Fitting a nanobody to a charged surface on a NUDIX protein

How do you grip a surface covered in charge? Our target, a NUDIX domain-containing protein from Streptosporangiaceae, presents glutamate-rich helices beside arginine-bearing strands and loops. Such groups are comfortable in water, and a binder that covers them must repay the water it displaces.

Here is the target: MRTRRGARIVLLDQDDRILLIRHRYDGVIVVPGAPDREFFWVPPGGGLEQGEDFLQAARRELLEETGLTEVEWGPCLWTLDADVRWGGEPVHMHERYFLARARGTQAVTRARLEAGEQEAITDHRWWSSAELVAAETTETLRPVGLAELLAEVLAARGRPSGEPRALRSGVDQGEELGP

And here is the starting nanobody: QVQLVESGGGLVQAGDSLRLSCAASGRTFSLYSMGWFRQALGKEREFVAVISSRGRRTYYTDSVKGRFTISRDNAKNTVYLQMNSLKPEDTAVYYCARNLTYFYSLDVDERDYAYWGQGTQVTVSS

Co-folded model of the target and the binder:
């Protein structure tokens, strides 16, 4: 089983809201146990390219998906390891999540993401922690447990330290065990 | 459903140029990176070039750098490969492919691609 590597950005504004991007689910990447919903919300990010390390990829993806250049970068908060179906084939995904704080209230628009099809990427939204909690049962928020994860980050905001928290495949991603 | 159709292959002399085209169907072409691969007789299929969804970034295998140029026209749902200074070792069937996902990756591994064309033959005689 091959590994794909990705980088994502936990981007916070001055009110400690997190930026999420809504994607229409197209069935190409299947996470076992995930709810079958038309849309899901995920932090900005994407796969590593040739010659990139994780932080280089995070910087590139943030610029490509949001247009923001004025950010204060923090540490890697989380690592995620998950086994998924990718075009019908098993793939191990390894993602790293980096903290970043936006300076000012720069607008994020779809124009910076791509001038292409509107149906695949339809919205950006800043979410408060309370909004994440309220939405947990009606929206697909990624990574699984995002509201609790963010609350932990905010509680430690002065001095996040130590190694990134490892998010586990299957259990943390809502995988169902047989009876 | 995505369909990809390559055209523009043929028989040419060493030093000549060819332009390959790949016409794509489907409504989300502009969201995906697109790649060209080739397979010479008796060899495994190999990566040639890839272009990002907006066309701003490209990556090439070393043997074609400076000679081949990948481009795209999102209004026409078409990807191109301009092949200059062709050599006999460029002889192969050339395939166009769309990335499996729209996460804006410049992937070089064929396993990251879905929706392959039938291929177009390029033959370069010495």
């Amino acid at each position: 089983m091959r590994t794909r590597r990705g980088a994502r950005i936990v981007l916070l504004d001055q009110d400690d809201r997190i930026l999420l991007i809504r994607h229409r689910y197209d069935g190409v990447i299947v996470v076992p146990g995930a709810p079958d919903r038309e849309f899901f919300w995920v932090p900005p990010g994407g796969g590593l390219e040739q010659g990139e390390d994780f932080l280089q990829a995070a910087r590139r993806e943030l610029l490509e998906e949001t247009g923001l250049t004025e950010v204060e970068w923090g540490p890697c908060l989380w690592t995620l390891d998950a086994d998924v179906r990718w075009g019908g084939e098993p793939v191990h995904m390894h993602e790293r999540y980096f903290l970043a704080r936006a300076r000012g209230t720069q607008a994020v628009t779809r124009a910076r993401l791509e001038a292409g099809e509107q149906e695949a990427i339809t919205d950006h939204r800043w979410w408060s922690s309370a909004e994440l909690v309220a939405a947990e049962t009606t929206e697909t928020l990624r990574p699984v447990g995002l509201a609790e994860l963010l609350a932990e980050v905010l509680a430690a905001r002065g001095r996040p330290s130590g190694e990134p928290r490892a998010l586990r495949s299957g259990v943390d991603q809502g995988e169902e065990l047989g009876p | 459903q995505v369909q990809l159709v390559e055209s523009g292959g043929g028989l040419v002399q060493a030093g000549d140029s060819l332009r390959l085209s790949c016409a794509a169907s489907g409504r989300t072409f502009s969201l995906y990176s697109m790649g060209w691969f080739r397979q010479a007789l008796g060899k495994e299929r190999e990566f040639v070039a890839v272009i990002s969804s907006r066309g701003r970034r490209t990556y090439y295998t070393d043997s074609v750098k400076g000679r081949f140029t990948i481009s795209r026209d999102n209004a026409k749902n078409t990807v191109y490969l301009q092949m200059n200074s062709l050599k006999p070792e460029d002889t192969a069937v050339y395939y166009c492919a769309r990335n499996l996902t729209y996460f804006y990756s410049l992937d070089v591994d064929e396993r990251d691609y879905a929706y392959w064309g039938q291929g177009t033959q390029v033959t370069v005689s010495s």

Numbering runs sequentially along each chain, without an antibody scheme. Every structure and every effect on binding you will meet comes from computation, not experiment. Each step makes substitutions in the working design, the best nanobody so far. Initially that is the starting sequence, whose position on the target is uncertain.

We begin in CDR3 with Y102F/D107Y, and the predicted hold on the target is looser. The pair removes a hydroxyl and a negative charge, but neither version docks reliably, so we cannot trace the loss to a contact. We keep the starting sequence.

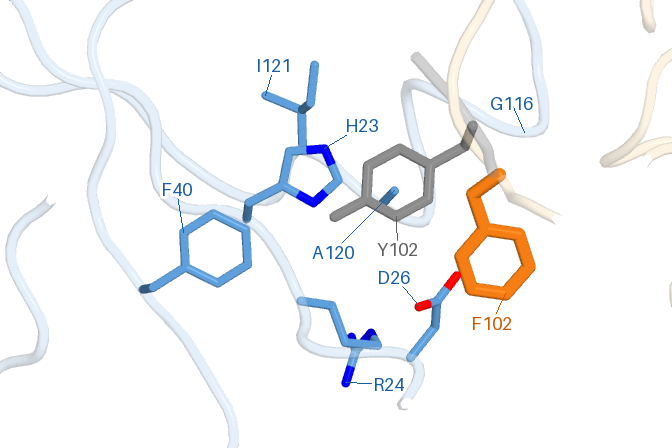
Y102F near target His23, Arg24 and Asp26, with the old side chain gray, the new one orange and target residues blue. Only one of the repeated predictions is pictured each time, with dashes for its possible hydrogen bonds; the text follows the consensus of the predictions, so the two can differ.

When R57Y is applied in CDR2, binding should weaken. An aromatic ring replaces a flexible positive side chain, which might matter on an acidic surface, but the placement remains too uncertain to say. We set it aside.

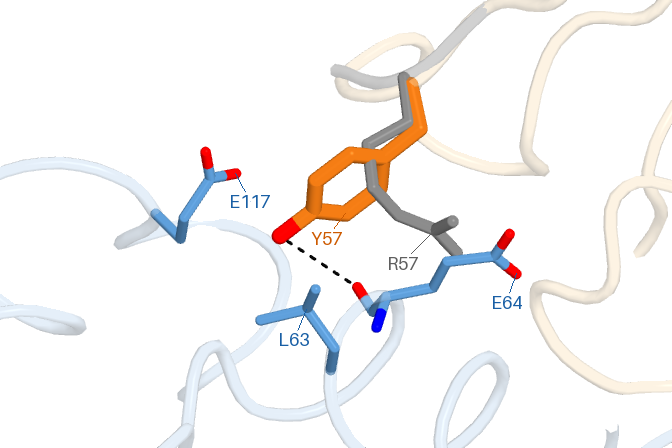
R57Y near target Leu63, Glu64 and Glu117, with the old binder laid onto the new pose.

When F103H is modeled, the complex is stabilized. The nanobody now has a credible position, although its new CDR3 histidine makes no consistent contact with the target. A smaller, more polar ring may suit these surroundings, but the contacts do not explain the gain. This becomes the working design.

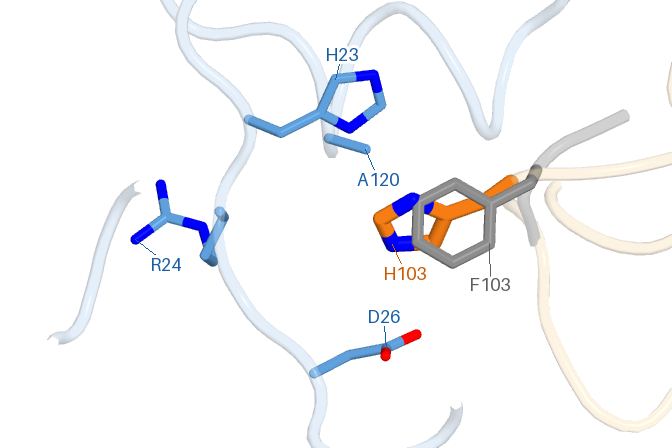
F103H near target His23, Arg24 and Asp26, with the old binder laid onto the new pose.

Against that design, L100V/Y104S in CDR3 likely ties on binding. Val100 rests against the target's Val28, Ile29 and Trp86, a patch the leucine only grazed. Ser104 hydrogen-bonds to target Glu64, where the tyrosine had no regular partner. But the nanobody shifts and loses its hydrogen bonds to target Glu114, so gains and losses may cancel. Neither substitution stays.

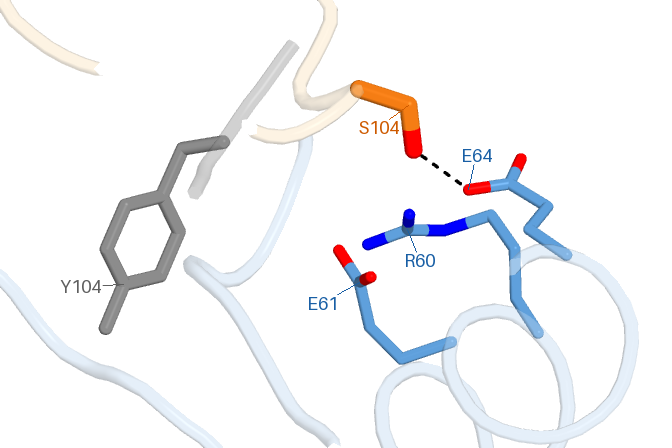
Y104S near target Arg60, Glu61 and Glu64, with the old binder laid onto the new pose.

Should R56H/Y59W/D112T be made, recognition is predicted to deteriorate sharply. In the working design's CDR2, Arg56 skims the target around Glu114 and Tyr59 leans on target Gln50, while Asp112 in CDR3 forms salt bridges with target Arg2 and Arg4. The variant no longer docks reliably. The lost charge pairing is a suspect, though this step cannot separate the substitutions, and we discard them all.

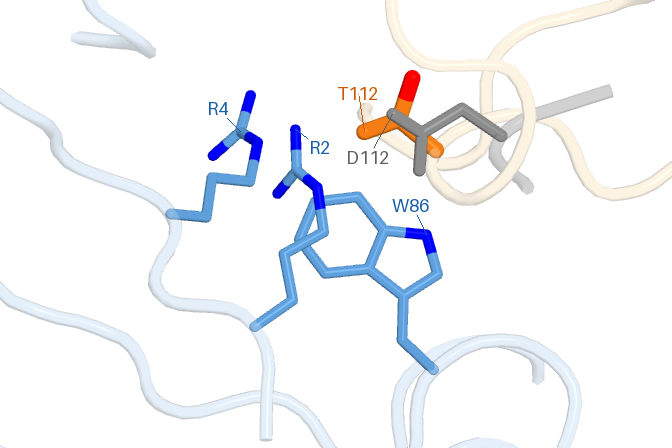
D112T beside target Arg2, Arg4 and Trp86.

With L31F/L100G, the computed hold is neither firmer nor looser. The nanobody binds in a different orientation. Its CDR1 Leu31 lay against target Ala115, Gly116 and Glu119, whereas the phenylalanine meets Ala120, Ile121 and Thr122. Gly100, like the leucine before it, only brushes the patch around target Trp86. One arrangement apparently substitutes for another, and the working design stands.

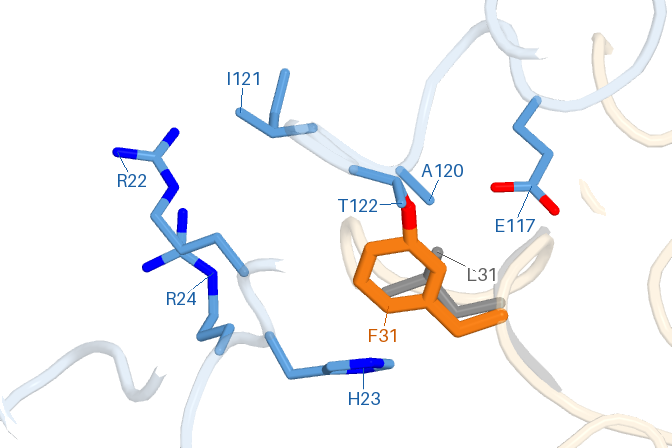
L31F near target Ala120, Ile121 and Thr122, with the old binder laid onto the new pose.

When R111Y is applied in CDR3, binding should weaken. The nanobody's Arg111 lies against the target's Arg2, so you might expect relief from removing a like charge. Instead, the placement becomes uncertain. Arginines can stack despite their charges, and perhaps that contact is useful here. We retain the arginine.

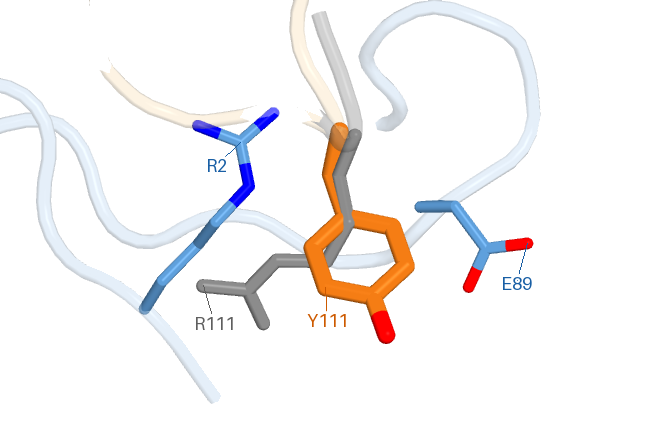
R111Y beside target Arg2 and Glu89.

When S52N/S105T/L106I is modeled, the complex is stabilized. In CDR3, Ser105 only grazed target Glu49; the threonine fits against it and hydrogen-bonds to the target's Gly47 backbone and Glu61. Ile106 keeps the leucine's contact with Glu49 and adds a hydrogen bond through its own backbone. Both new residues are beta-branched, which may steady the loop. In CDR2, Asn52 gives up the serine's bond to target Glu114, and as the nanobody shifts, its Arg54 gains a salt bridge with target Glu117. All three substitutions go forward, sharing the credit.

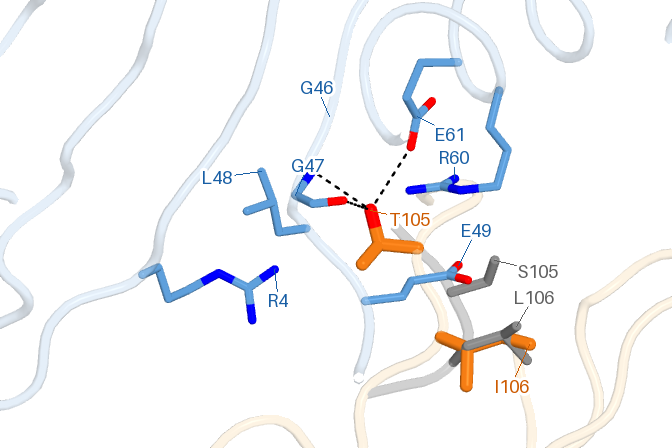
S105T/L106I near target Gly47, Glu49 and Glu61, with the old binder laid onto the new pose.

Against this new working design, L31G/S53V likely wins on binding, and by a wide margin. Leu31 pressed against target Gly116, Glu117 and Ala120, whereas glycine makes only light contact. Its neighbor in CDR1, Ser30, now hydrogen-bonds to the Gly116 backbone, and in CDR2, Val53 settles against Glu117, which the serine hardly reached. Removing bulk in one loop and adding it in another plausibly seats this target helix better. We adopt both.

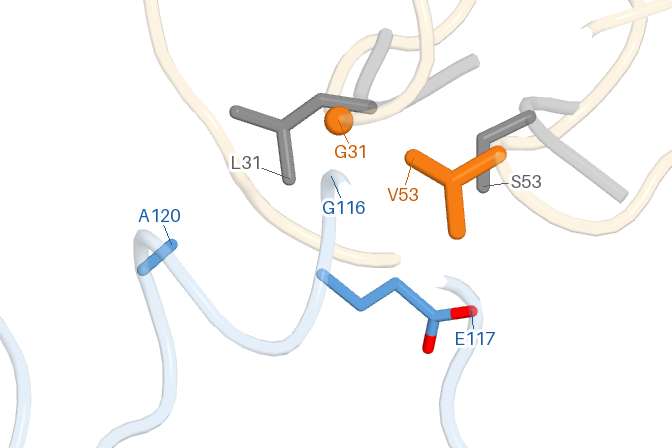
L31G/S53V beside target Gly116, Glu117 and Ala120.

Should Y115F be made, predicted recognition continues essentially unaltered. Neither ring at this CDR3 position keeps contact with the target, so the hydroxyl presumably contributes little. The tyrosine stays.

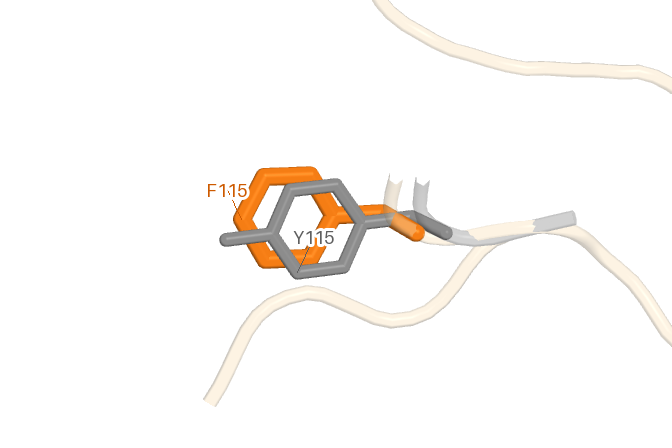
Y115F, with no target residue close enough to be drawn.

With D112V, the modeled hold is far looser. Valine cannot replace the aspartate's salt bridges to target Arg2 and Arg4, and the nanobody loses its defined position. This time the substitution stands alone, so we can infer that the carboxylate is an anchor, consistent with the earlier threonine variant. Asp112 remains.

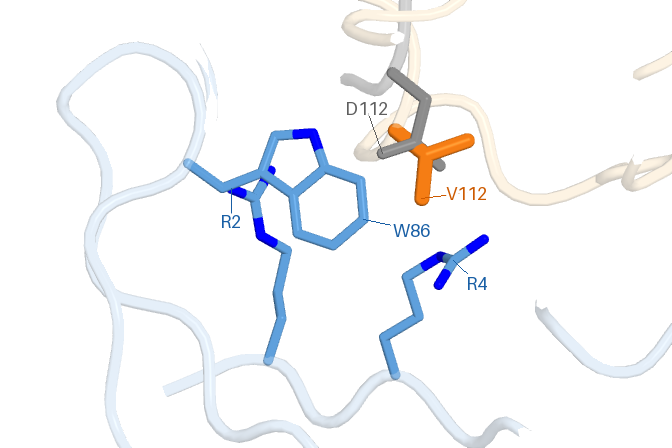
D112V beside target Arg2, Arg4 and Trp86.

When R54P is applied in CDR2, binding should persist about unchanged. The arginine's salt bridge to target Glu117 and hydrogen bond to the Glu64 backbone disappear, and proline lies against Glu114 instead. The nanobody's Asn52 picks up a hydrogen bond to Glu64, perhaps compensating. We do not carry the proline forward.

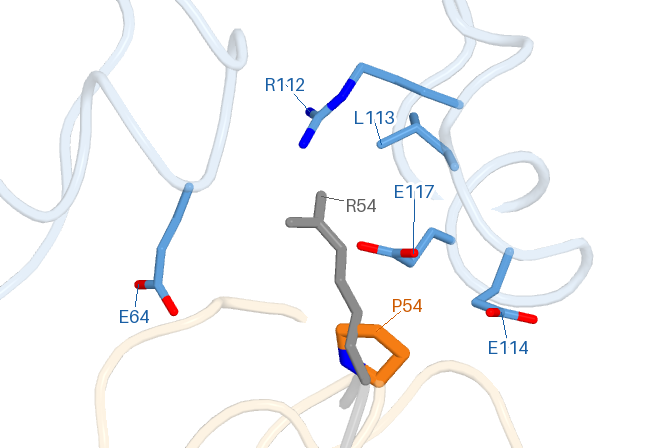
R54P near target Glu64, Glu114 and Glu117.

When Y104I is modeled, the complex is essentially unaffected. By now the nanobody's Tyr104 lies across target Glu64, Glu65 and Glu117, hydrogen-bonding to the last. Isoleucine still covers Glu64 and Glu65, while the nanobody's Tyr102 leaves target His23 and takes over the bond to Glu117. That handover may explain the tie, and we keep Tyr104.

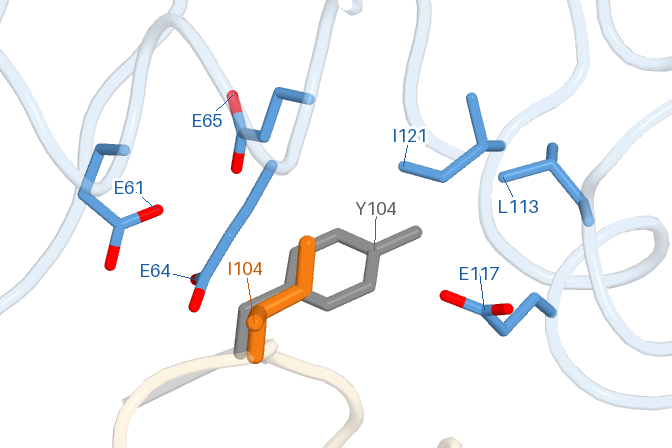
Y104I near target Glu64, Glu65 and Glu117.

Against the working design, Y102G/Y104S likely loses on binding. The nanobody's Tyr102 hydrogen-bonded to target His23 and the Arg24 backbone and rested on Ala120; glycine merely brushes His23. Ser104 retains contact only with target Glu64. The nanobody shifts, and its Val53 and Arg54 lose their close fit against Glu117. Removing both rings probably leaves too little to fill the site, so we drop the pair.

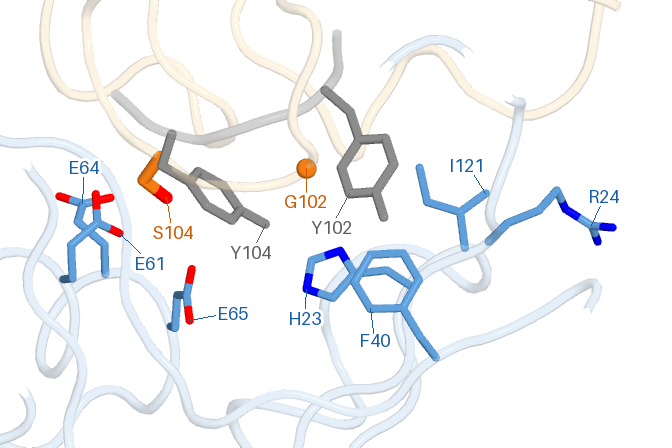
Y102G/Y104S near target His23, Arg24, Glu64 and Glu65.

Should R54V be made, recognition is expected to stay much the same. Valine only skims target Glu114 and Glu117, giving up the arginine's polar bonds, and again the nanobody's Asn52 bonds to target Glu64. An exposed salt bridge can be worth little once you pay for displacing water. The working design is unchanged.

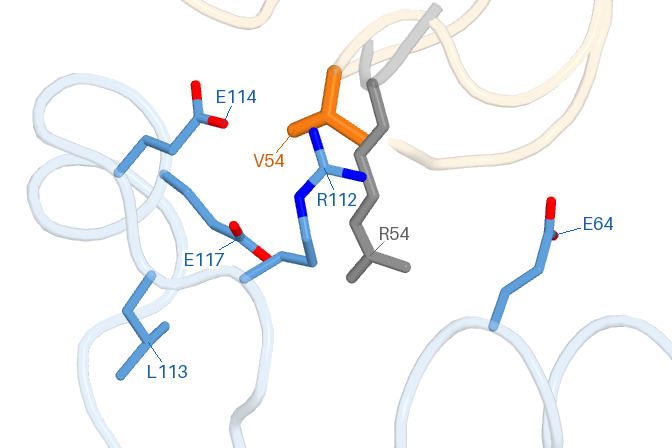
R54V near target Glu64, Glu114 and Glu117.

With V53S/L100V/Y102G, the predicted hold is looser. Val100 fits more closely than leucine against target Val28, Ile29 and Trp86, but Ser53 hardly reaches target Glu117, and Gly102 keeps none of the tyrosine's contacts. The nanobody's His103 also leaves Trp86. The losses seem to outweigh the added nonpolar contact, though we cannot apportion them, and none of these is kept.

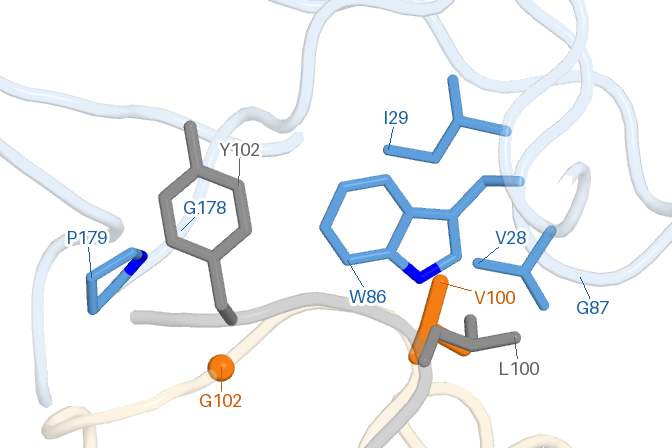
L100V/Y102G near target Val28, Ile29 and Trp86, with the old binder laid onto the new pose.

When R54Y is applied, binding should weaken severely. Tyrosine still lies against target Glu117 but makes neither of the arginine's polar bonds, and the nanobody's Val53 loses its contact there. Lost charge alone cannot explain this, since proline and valine are tolerated. Perhaps the rigid ring crowds the site, and Asn52 gains no compensating bond this time. Arg54 stays.

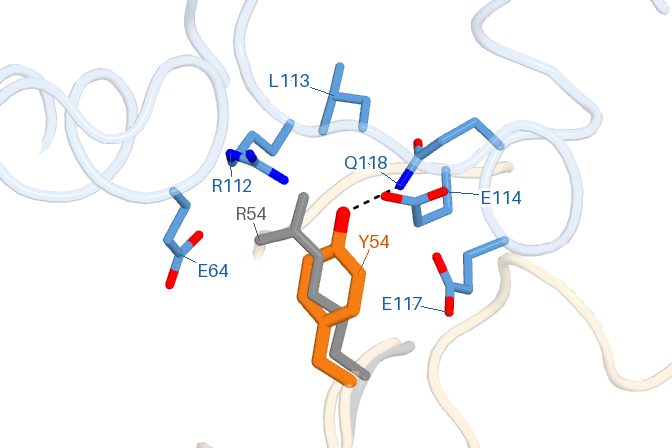
R54Y near target Glu64, Glu114 and Glu117.

When G31Y/Y102L is modeled, the complex is strongly destabilized. Where glycine took little room, Tyr31 lies against target Glu119 and hydrogen-bonds to its backbone, while the nanobody's Ser30 loses its bond to Gly116. Leu102 keeps contact with target Ala120 but cannot make the tyrosine's hydrogen bonds to His23 and Arg24. Either change could be responsible, and we take neither.

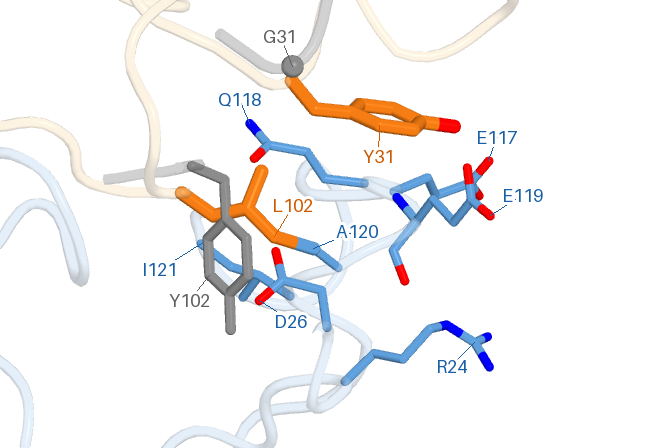
G31Y/Y102L near target Arg24, Glu119 and Ala120.

The best design overall therefore carries L31G/S52N/S53V/F103H/S105T/L106I. It has a confidently modeled interface and is predicted to bind far better than the start.

Here is its sequence: QVQLVESGGGLVQAGDSLRLSCAASGRTFSGYSMGWFRQALGKEREFVAVINVRGRRTYYTDSVKGRFTISRDNAKNTVYLQMNSLKPEDTAVYYCARNLTYHYTIDVDERDYAYWGQGTQVTVSS

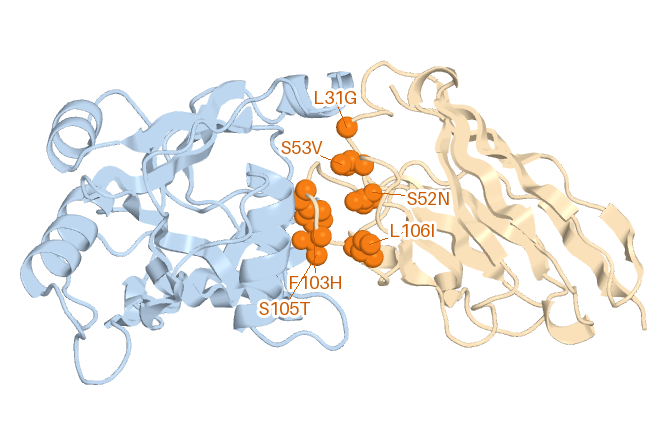
The whole final complex, with the target pale blue, the binder pale orange and side chains that differ from the start as orange spheres.

So what does this target want? Most clearly, the predictions favor a carboxylate at nanobody position 112, facing target Arg2 and Arg4. Nearby, nanobody Asp107 also pairs with Arg4, and Arg111 is preferred to tyrosine despite its charge. In the middle of CDR3, they favor histidine over phenylalanine at 103, which ends up against target Trp86, and, as part of a group, Thr105 and Ile106 bonding along the target's Gly47 to Glu49 stretch. Every variant lacking Tyr102 fares worse, though always with other substitutions present. Position 104 accepts tyrosine or isoleucine across the target's glutamates.

Against the helix carrying target Gly116 and Glu117, the predictions favor glycine at nanobody position 31 together with valine at 53, while position 54 accepts arginine, proline or valine. They argue against neutralizing Asp112, placing tyrosine at 54, or stripping both CDR3 rings at 102 and 104.